Designing a minibinder against bacterial methylenetetrahydrofolate reductase

The binder covers an exposed strand edge of bacterial methylenetetrahydrofolate reductase, together with the helix beside it. Backbone hydrogen bonding groups and hydrophobic side chains lie here among charged residues. All structures and outcomes below are computed, and no affinity has been measured.

Target sequence: MVARLNSGQDLGGSPIGTAAAFSIGVGANPVAVDPERERSRFRWKVEAGAEWAITQPVFDAEALFRFLDFAEPFGIPVLAGIWPLRSLRNAEFMAHEVPGVFVPPAILARMGRWTAAEDQVKEGLAIAQELVAAVRPRVKGLQIAAPLGQVDLLEDLLGAAKGGA

Starting binder: SDIEEAIEKAKELARKYALEEDDDDDAEVRLIVPTPNPDDDGKLIAPTYRLDKDGNVVLVGEHEVDPDNEAYKNSVFLTLFFSS

Folding the sequences together gives this model.
Amino acid sequence: MVARLNSGQDLGGSPIGTAAAFSIGVGANPVAVDPERERSRFRWKVEAGAEWAITQPVFDAEALFRFLDFAEPFGIPVLAGIWPLRSLRNAEFMAHEVPGVFVPPAILARMGRWTAAEDQVKEGLAIAQELVAAVRPRVKGLQIAAPLGQVDLLEDLLGAAKGGA
Amino acid sequence: SDIEEAIEKAKELARKYALEEDDDDDAEVRLIVPTPNPDDDGKLIAPTYRLDKDGNVVLVGEHEVDPDNEAYKNSVFLTLFFSS
Repeated sequence: MVARLNSGQDLGGSPIGTAAAFSIGVGANPVAVDPERERSRFRWKVEAGAEWAITQPVFDAEALFRFLDFAEPFGIPVLAGIWPLRSLRNAEFMAHEVPGVFVPPAILARMGRWTAAEDQVKEGLAIAQELVAAVRPRVKGLQIAAPLGQVDLLEDLLGAAKGGA
Repeated sequence: SDIEEAIEKAKELARKYALEEDDDDDAEVRLIVPTPNPDDDGKLIAPTYRLDKDGNVVLVGEHEVDPDNEAYKNSVFLTLFFSS
């Protein structure tokens, strides 16, 4: 019997009285269209017992830093989502089809410099490593991701996270 | 099973990161592996694992995730909590 827990991503379903070693984590969006609504939602999540937050994938470090300045008084760790782009098509999908994600035009331009798939993967990894380096000093952790067929990308991102500055 | 292979590789990388550096302040590593929810069609379960000090993989939680979130359909996640 594995206890199924609400991660705290939505305050409406917060679990009552979990006895196990589980902790409550929530999502956060540094680039929300309505920043005041996002601030109110984040405040409510923390008041409801959130013990840590993970952001939507970050492609704009400055937007993350502004969110971290807002979040600092609440006293819970904020972890940045760092998800490498695999291709120009993937970058365009993240930019246009995934709610809560902002891909700066400069990043789309970088991905678009390459035609070959291998070059696009390398560029996406380089961008992710740059973002890790930029945000690492300001966050309490990272959520890194890789496609199931490209799990080796996690190793390169782990190296960036460990080595930091 | 490509999914099973990816999961085992991700566990290996998480273990290597947590143990390889022999840091006394090692970052906590959690592995998130979205899988289909057998009790609710069209939903995904995202179990969260951590490594204990001996390198054993321990389940610490799970939650349902929206299957329309493209990132959860075909990805493996490592969540690193920095210790300092």

At the outset, the binder's fourth strand pairs with the target backbone between Lys140 and Leu148, while its first helix rests on the target helix running from Val151 to Lys162. Each candidate is built from, and compared with, the best design so far, called the reference. Replacements are always in the binder, and the residues they contact are the target's.

(1) The first candidate changes glutamate 21 to serine, proline 34 to tyrosine and glutamate 62 to arginine. It outperforms the starting design in silico and becomes the reference. Ser21, in a loop, hydrogen-bonds to Lys162, and Tyr34, in the first strand, to Gln143. The binder shifts, and position 62 in the third strand trades backbone pairing with Leu5 for pairing with Ser23 and Gly25, also lying against Phe22 and Ile24. Any of these gains could contribute.

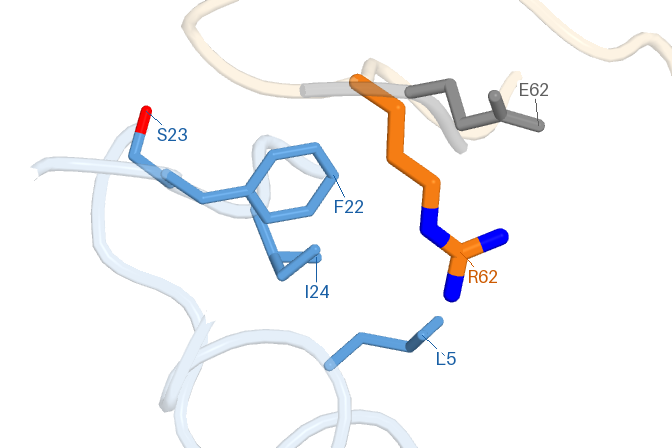
Glutamate 62 to arginine near target Leu5, Phe22, Ser23 and Ile24, with the old binder laid onto the new pose (old side chain gray, new orange, target residues blue). The close-ups each come from a single predicted structure, whose polar contacts are dashed; the discussion ignores those that don't recur across predictions.

(2) Changing glutamate 64 to isoleucine and aspartate 68 to valine leaves predicted binding about the same. Ile64 extends the third strand's backbone pairing from Gly25 to Gly27, and Val68, in a loop, finds Gln56, Val98 and Val101. These additions bring no net benefit, and the reference stands.

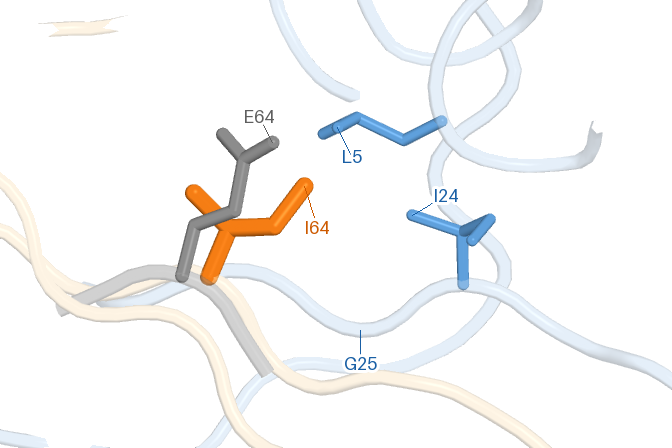
Glutamate 64 to isoleucine, with target Leu5, Ile24 and Gly25.

(3) Valine 60 to isoleucine, histidine 63 to glutamate and leucine 78 to isoleucine are together predicted to strengthen binding, and all are kept. The binder moves again. In its third strand, Ile60 meets Phe22, while position 63 leaves Gly25, Val26, Trp52 and Ile54 for Arg4. Ile78 retains its backbone bond to Ile144 and its contact with Leu154 and Leu158; its branched side chain may favor the fourth strand's extended shape. Elsewhere, binder Thr79 gains a hydrogen bond to Gln143 as binder Tyr34 loses one.

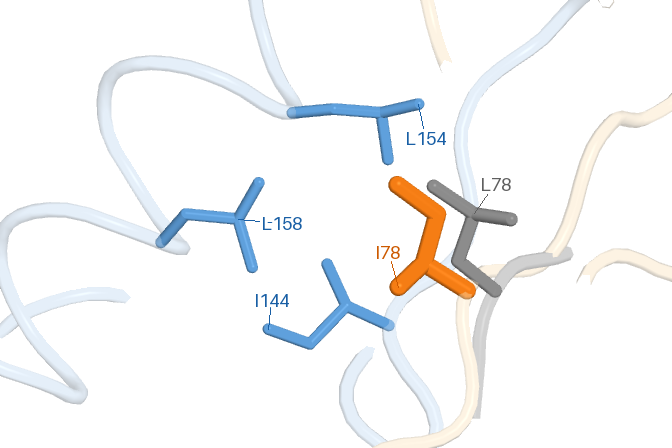
Leucine 78 to isoleucine, with target Ile144, Leu154 and Leu158.

(4) With isoleucine 32 to threonine, glutamate 64 to valine and phenylalanine 77 to histidine, the candidate outperforms the reference in silico and replaces it. Neither Thr32 nor Val64 makes a lasting contact. His77, in the fourth strand, gives up Trp83 but stays against Gln143 and Ala145 and hydrogen-bonds to Gln143. A polar ring plausibly suits that amide, although its effect is not isolated.

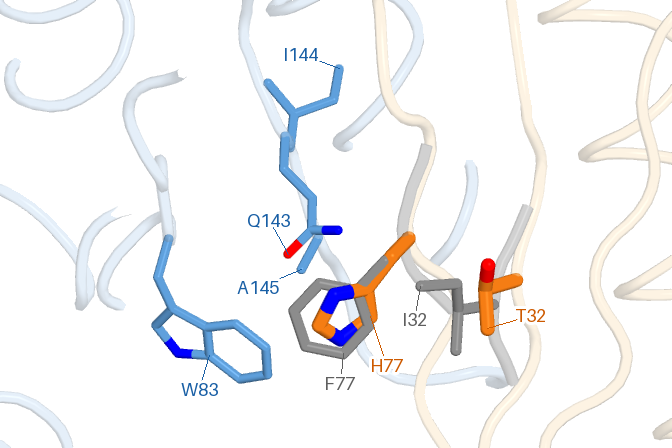
Phenylalanine 77 to histidine and isoleucine 32 to threonine, with target Trp83, Gln143, Ile144 and Ala145.

(5) This candidate carries lysine 9 to glutamine, glycine 61 to glutamate and leucine 80 to methionine. It ties with the reference in silico and is set aside. In the first helix, Gln9 reduces a salt bridge with Asp152 to a hydrogen bond. Met80, in the fourth strand, reaches beyond Leu158 to the side chains of Leu142, Ile144 and Ala161, while Glu61 only grazes the target. Better burial may offset the lost charge pair.

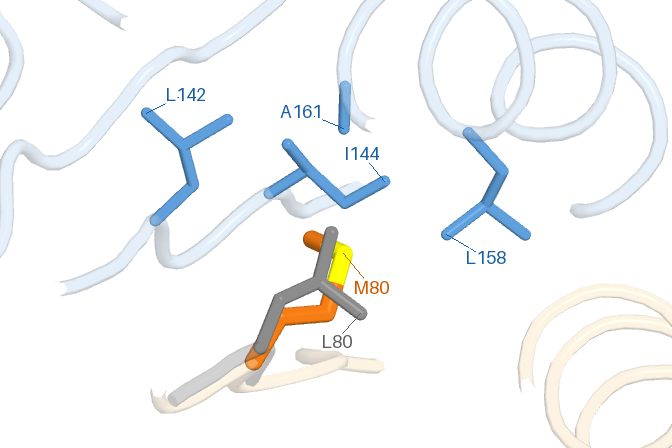
Leucine 80 to methionine, with target Leu142, Ile144, Leu158 and Ala161.

(6) Lysine 16 to leucine, phenylalanine 82 to glutamate and serine 84 to threonine make little predicted difference and are dropped. Leu16 forfeits the helix's salt bridge to Glu155, and terminal Thr84 loses a hydrogen bond to Lys140. At the end of the fourth strand, Phe82 covers Arg136 and Val139 through Leu142, whereas Glu82 holds only Lys140. A new salt bridge from binder Glu20 to Lys162 may partly compensate.

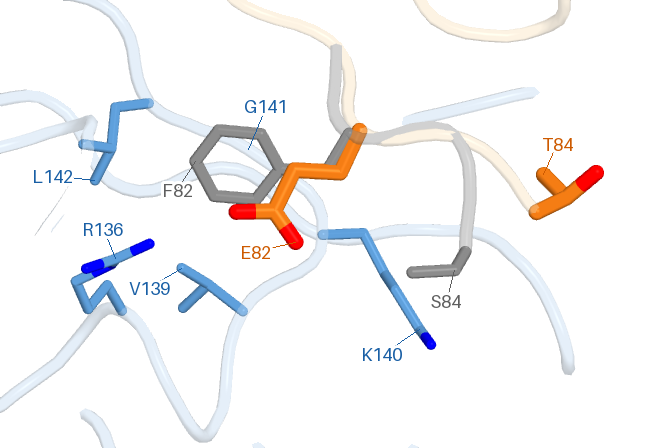
Phenylalanine 82 to glutamate and serine 84 to threonine, with target Arg136 and Val139 through Leu142.

(7) When asparagine 74 changes to tyrosine, valine 76 to methionine and serine 84 to tryptophan, predicted binding holds level. The fourth strand keeps its backbone bonds as Tyr74 settles against Leu148 and Met76 reaches past Leu148 to Val151 and Leu154. Trp84 lies on Pro77 and Lys140. The extra hydrophobic bulk earns nothing overall and is not retained.

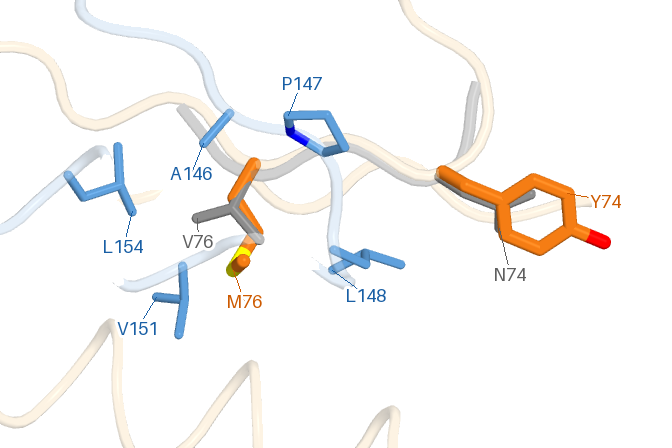
Valine 76 to methionine and asparagine 74 to tyrosine, with target Ala146, Pro147, Leu148, Val151 and Leu154.

(8) Serine 21 to aspartate and aspartate 25 to threonine, both in a loop, yield a candidate that matches the reference in silico without displacing it. Asp21 loses the hydrogen bond to Lys162 and, despite its opposite charge, forms no salt bridge. Position 25 stays clear of the target. The serine's bond thus appears dispensable.

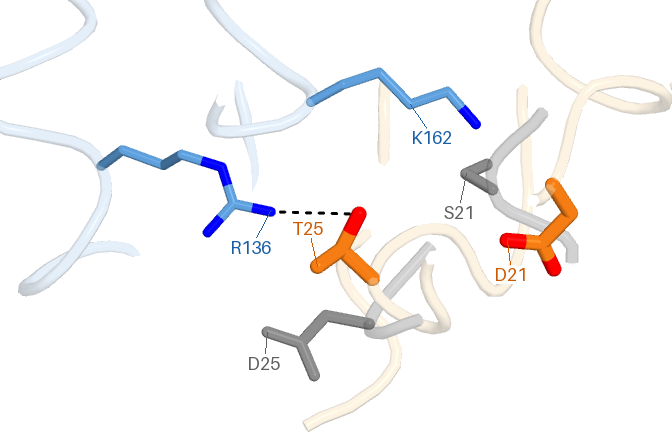
Serine 21 to aspartate and aspartate 25 to threonine, with target Arg136 and Lys162.

(9) The combination of threonine 48 to glutamine, asparagine 69 to phenylalanine and phenylalanine 82 to valine is predicted to weaken binding and is discarded. Gln48, in the second strand, and Phe69, in a loop, make little or no contact. Val82 keeps only Lys140, and the binder shifts, taking its Val33 off Leu148. Losing the ring may matter, but glutamate at 82 loses as much contact without a net penalty.

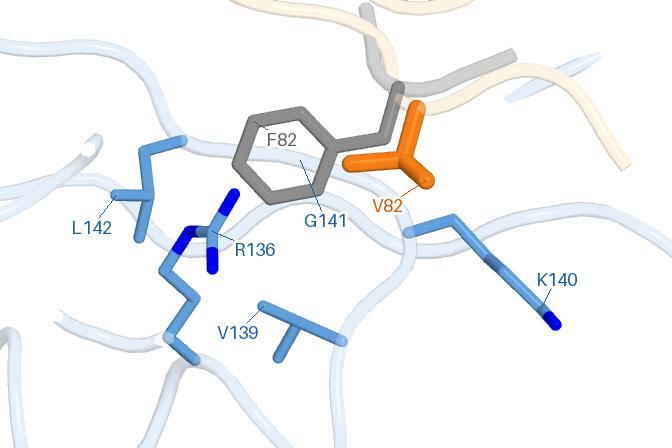
Phenylalanine 82 to valine, with target Arg136 and Val139 through Leu142.

(10) Here glutamate 63 changes to leucine, threonine 79 to lysine and phenylalanine 82 to leucine. The candidate underperforms in silico, so the reference stays. Leu63 finds Ala3 and Leu5, and Lys79 adds Trp52 and Leu79 while still bonding to Gln143. Leu82, however, misses Val139 and Leu142, and binder Val33 again leaves Leu148 as the pose moves. The losses may outweigh the gains, but no single replacement can be blamed.

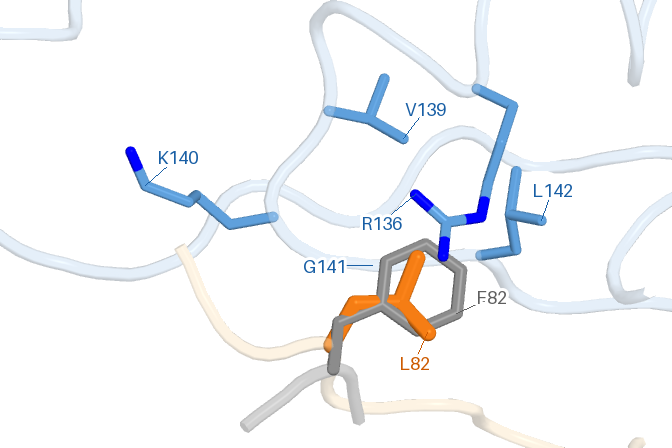
Phenylalanine 82 to leucine, with target Arg136 and Val139 through Leu142.

(11) Tyrosine 17 to isoleucine and serine 75 to tyrosine are predicted to weaken binding sharply, and neither is kept. In the helix, Ile17 still meets Leu158 and Lys162. In the fourth strand, Tyr75 presses against Trp83, Ala145, Ala146 and Pro147, where serine only brushes the surface, and binder Lys9 loses Val151. The ring may crowd the paired strands, though the contacts do not explain so large a fall.

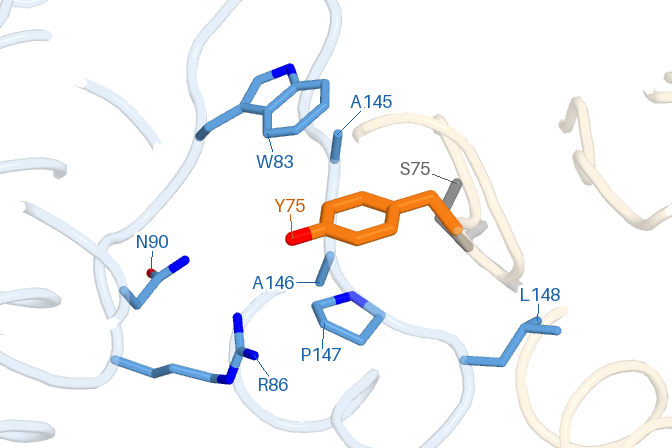
Serine 75 to tyrosine, with target Trp83 and Ala145 through Leu148.

(12) After leucine 13 to isoleucine, serine 21 to lysine and phenylalanine 82 to lysine, the candidate performs on a par with the reference in silico and is not adopted. Ile13 adds Val151 and Leu154 to the helix's contacts, while Lys21 loses Lys162. Lys82 covers less surface than the ring but hydrogen-bonds to the backbone of Arg136 and Val139, which may make up the difference.

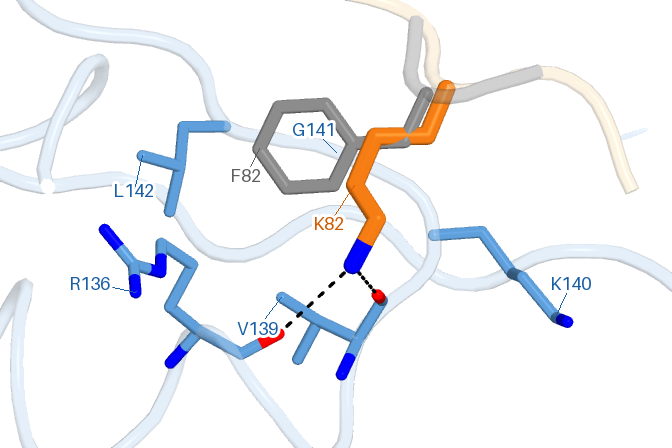
Phenylalanine 82 to lysine, with target Arg136 and Val139 through Leu142.

(13) Lysine 9 to arginine, paired with phenylalanine 82 to tryptophan, is predicted to strengthen binding and sets a new reference. Arg9 stays against Val151, and its broad guanidinium group forms salt bridges to Glu155 as well as Asp152. Trp82 covers the same residues as phenylalanine with a larger ring. Either could account for the gain.

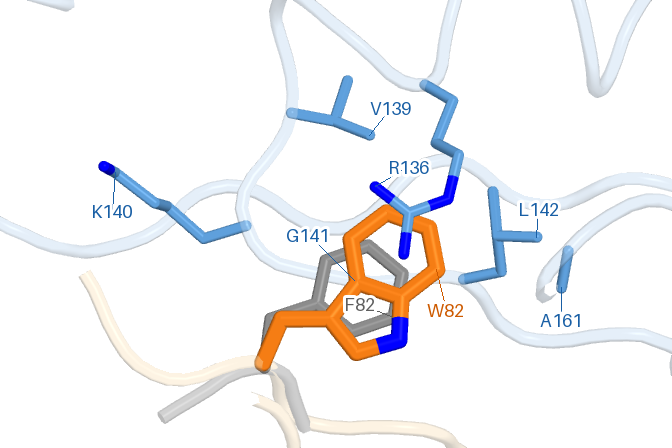
Phenylalanine 82 to tryptophan, with target Arg136, Val139 through Leu142, and Ala161.

(14) Isoleucine 60 to glutamine, glycine 61 to arginine and tryptophan 82 to phenylalanine leave predicted binding essentially unchanged, and the reference is retained. The pose shifts, Gln60 loses Phe22, and Arg61 only skims Ser14. Phe82 preserves the tryptophan's contacts. This hints that Arg9 matters more than ring size, although the third-strand replacements blur the comparison.

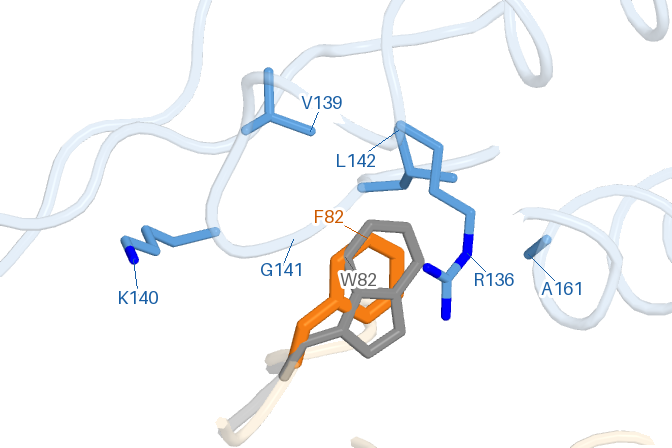
Tryptophan 82 to phenylalanine, with target Arg136, Val139 through Leu142, and Ala161.

(15) A candidate with arginine 9 to tyrosine, glutamate 20 to methionine and threonine 35 to asparagine neither outperforms nor underperforms in silico, and is passed over. Tyr9 lies against Val151 and Asp152 and hydrogen-bonds to Glu155 in place of the salt bridges. Met20 makes a backbone hydrogen bond to Lys162, while Asn35 remains marginal to Leu148. With the binder shifted, a neutral residue appears workable at position 9.

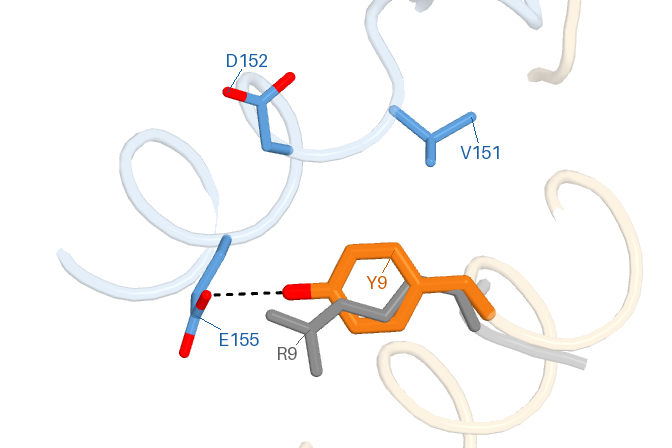
Arginine 9 to tyrosine, with target Val151, Asp152 and Glu155.

(16) Serine 75 to threonine and valine 76 to alanine give a candidate that outperforms the reference in silico, and both are kept. Thr75 rests on Ala146. Ala76 gives up Leu148 and Val151 but keeps its backbone bond to Ala146. Binder Glu20 gains a salt bridge to Lys162, while binder His77 loses its hydrogen bond to Gln143. Compact side chains may let the strands seat more comfortably.

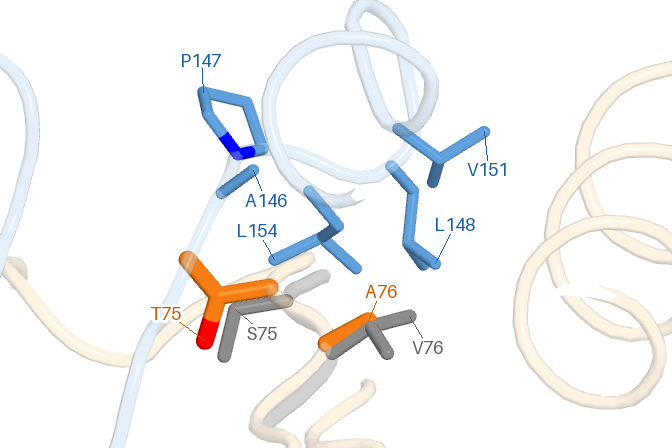
Valine 76 to alanine and serine 75 to threonine, with target Ala146, Pro147, Leu148, Val151 and Leu154.

Candidate 16 is the best overall. It far outperforms the starting design in silico, and its interface is predicted with confidence.

Final binder: SDIEEAIERAKELARKYALESDDDDDAEVRLTVYTPNPDDDGKLIAPTYRLDKDGNVVLIGREVVDPDNEAYKNTAHITLFWSS

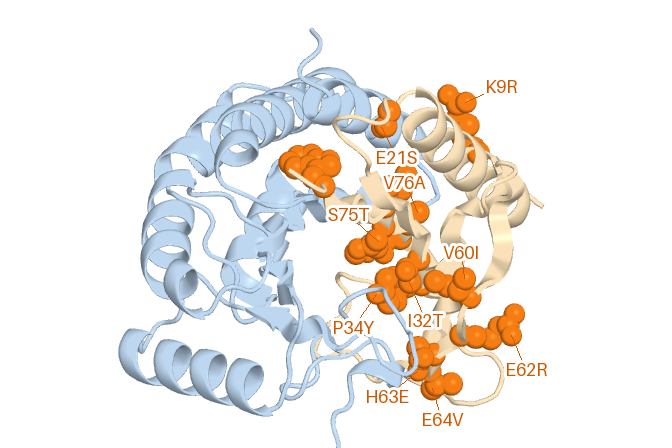
The final complex, with the target pale blue, the binder pale orange and side chains that differ from the start as orange spheres.

The predictions favor a binder whose positions 74, 76, 78, 80 and 82 pair with the target backbone from Leu148 to Lys140. Along this strand they favor compact residues at 75 and 76, and hydrogen-bonding side chains at 77 and 79 near Gln143. Aliphatic residues at 78 and 80 cover Leu158, and phenylalanine at 81 meets Trp52 and Leu79. An aromatic ring at 82 gives the fullest coverage around Lys140, although candidates with glutamate or lysine there hold level.

On the binder's helix, the favored arrangement places arginine at 9 and lysine at 16 opposite acidic Asp152 and Glu155, with tyrosine at 17 and glutamate at 20 toward Lys162. Extra hydrophobic contact does not reliably improve predicted binding. The clearest thing to avoid is tyrosine at 75 combined with isoleucine at 17. Valine or leucine at 82 also warrants caution, though each is tested only alongside other replacements.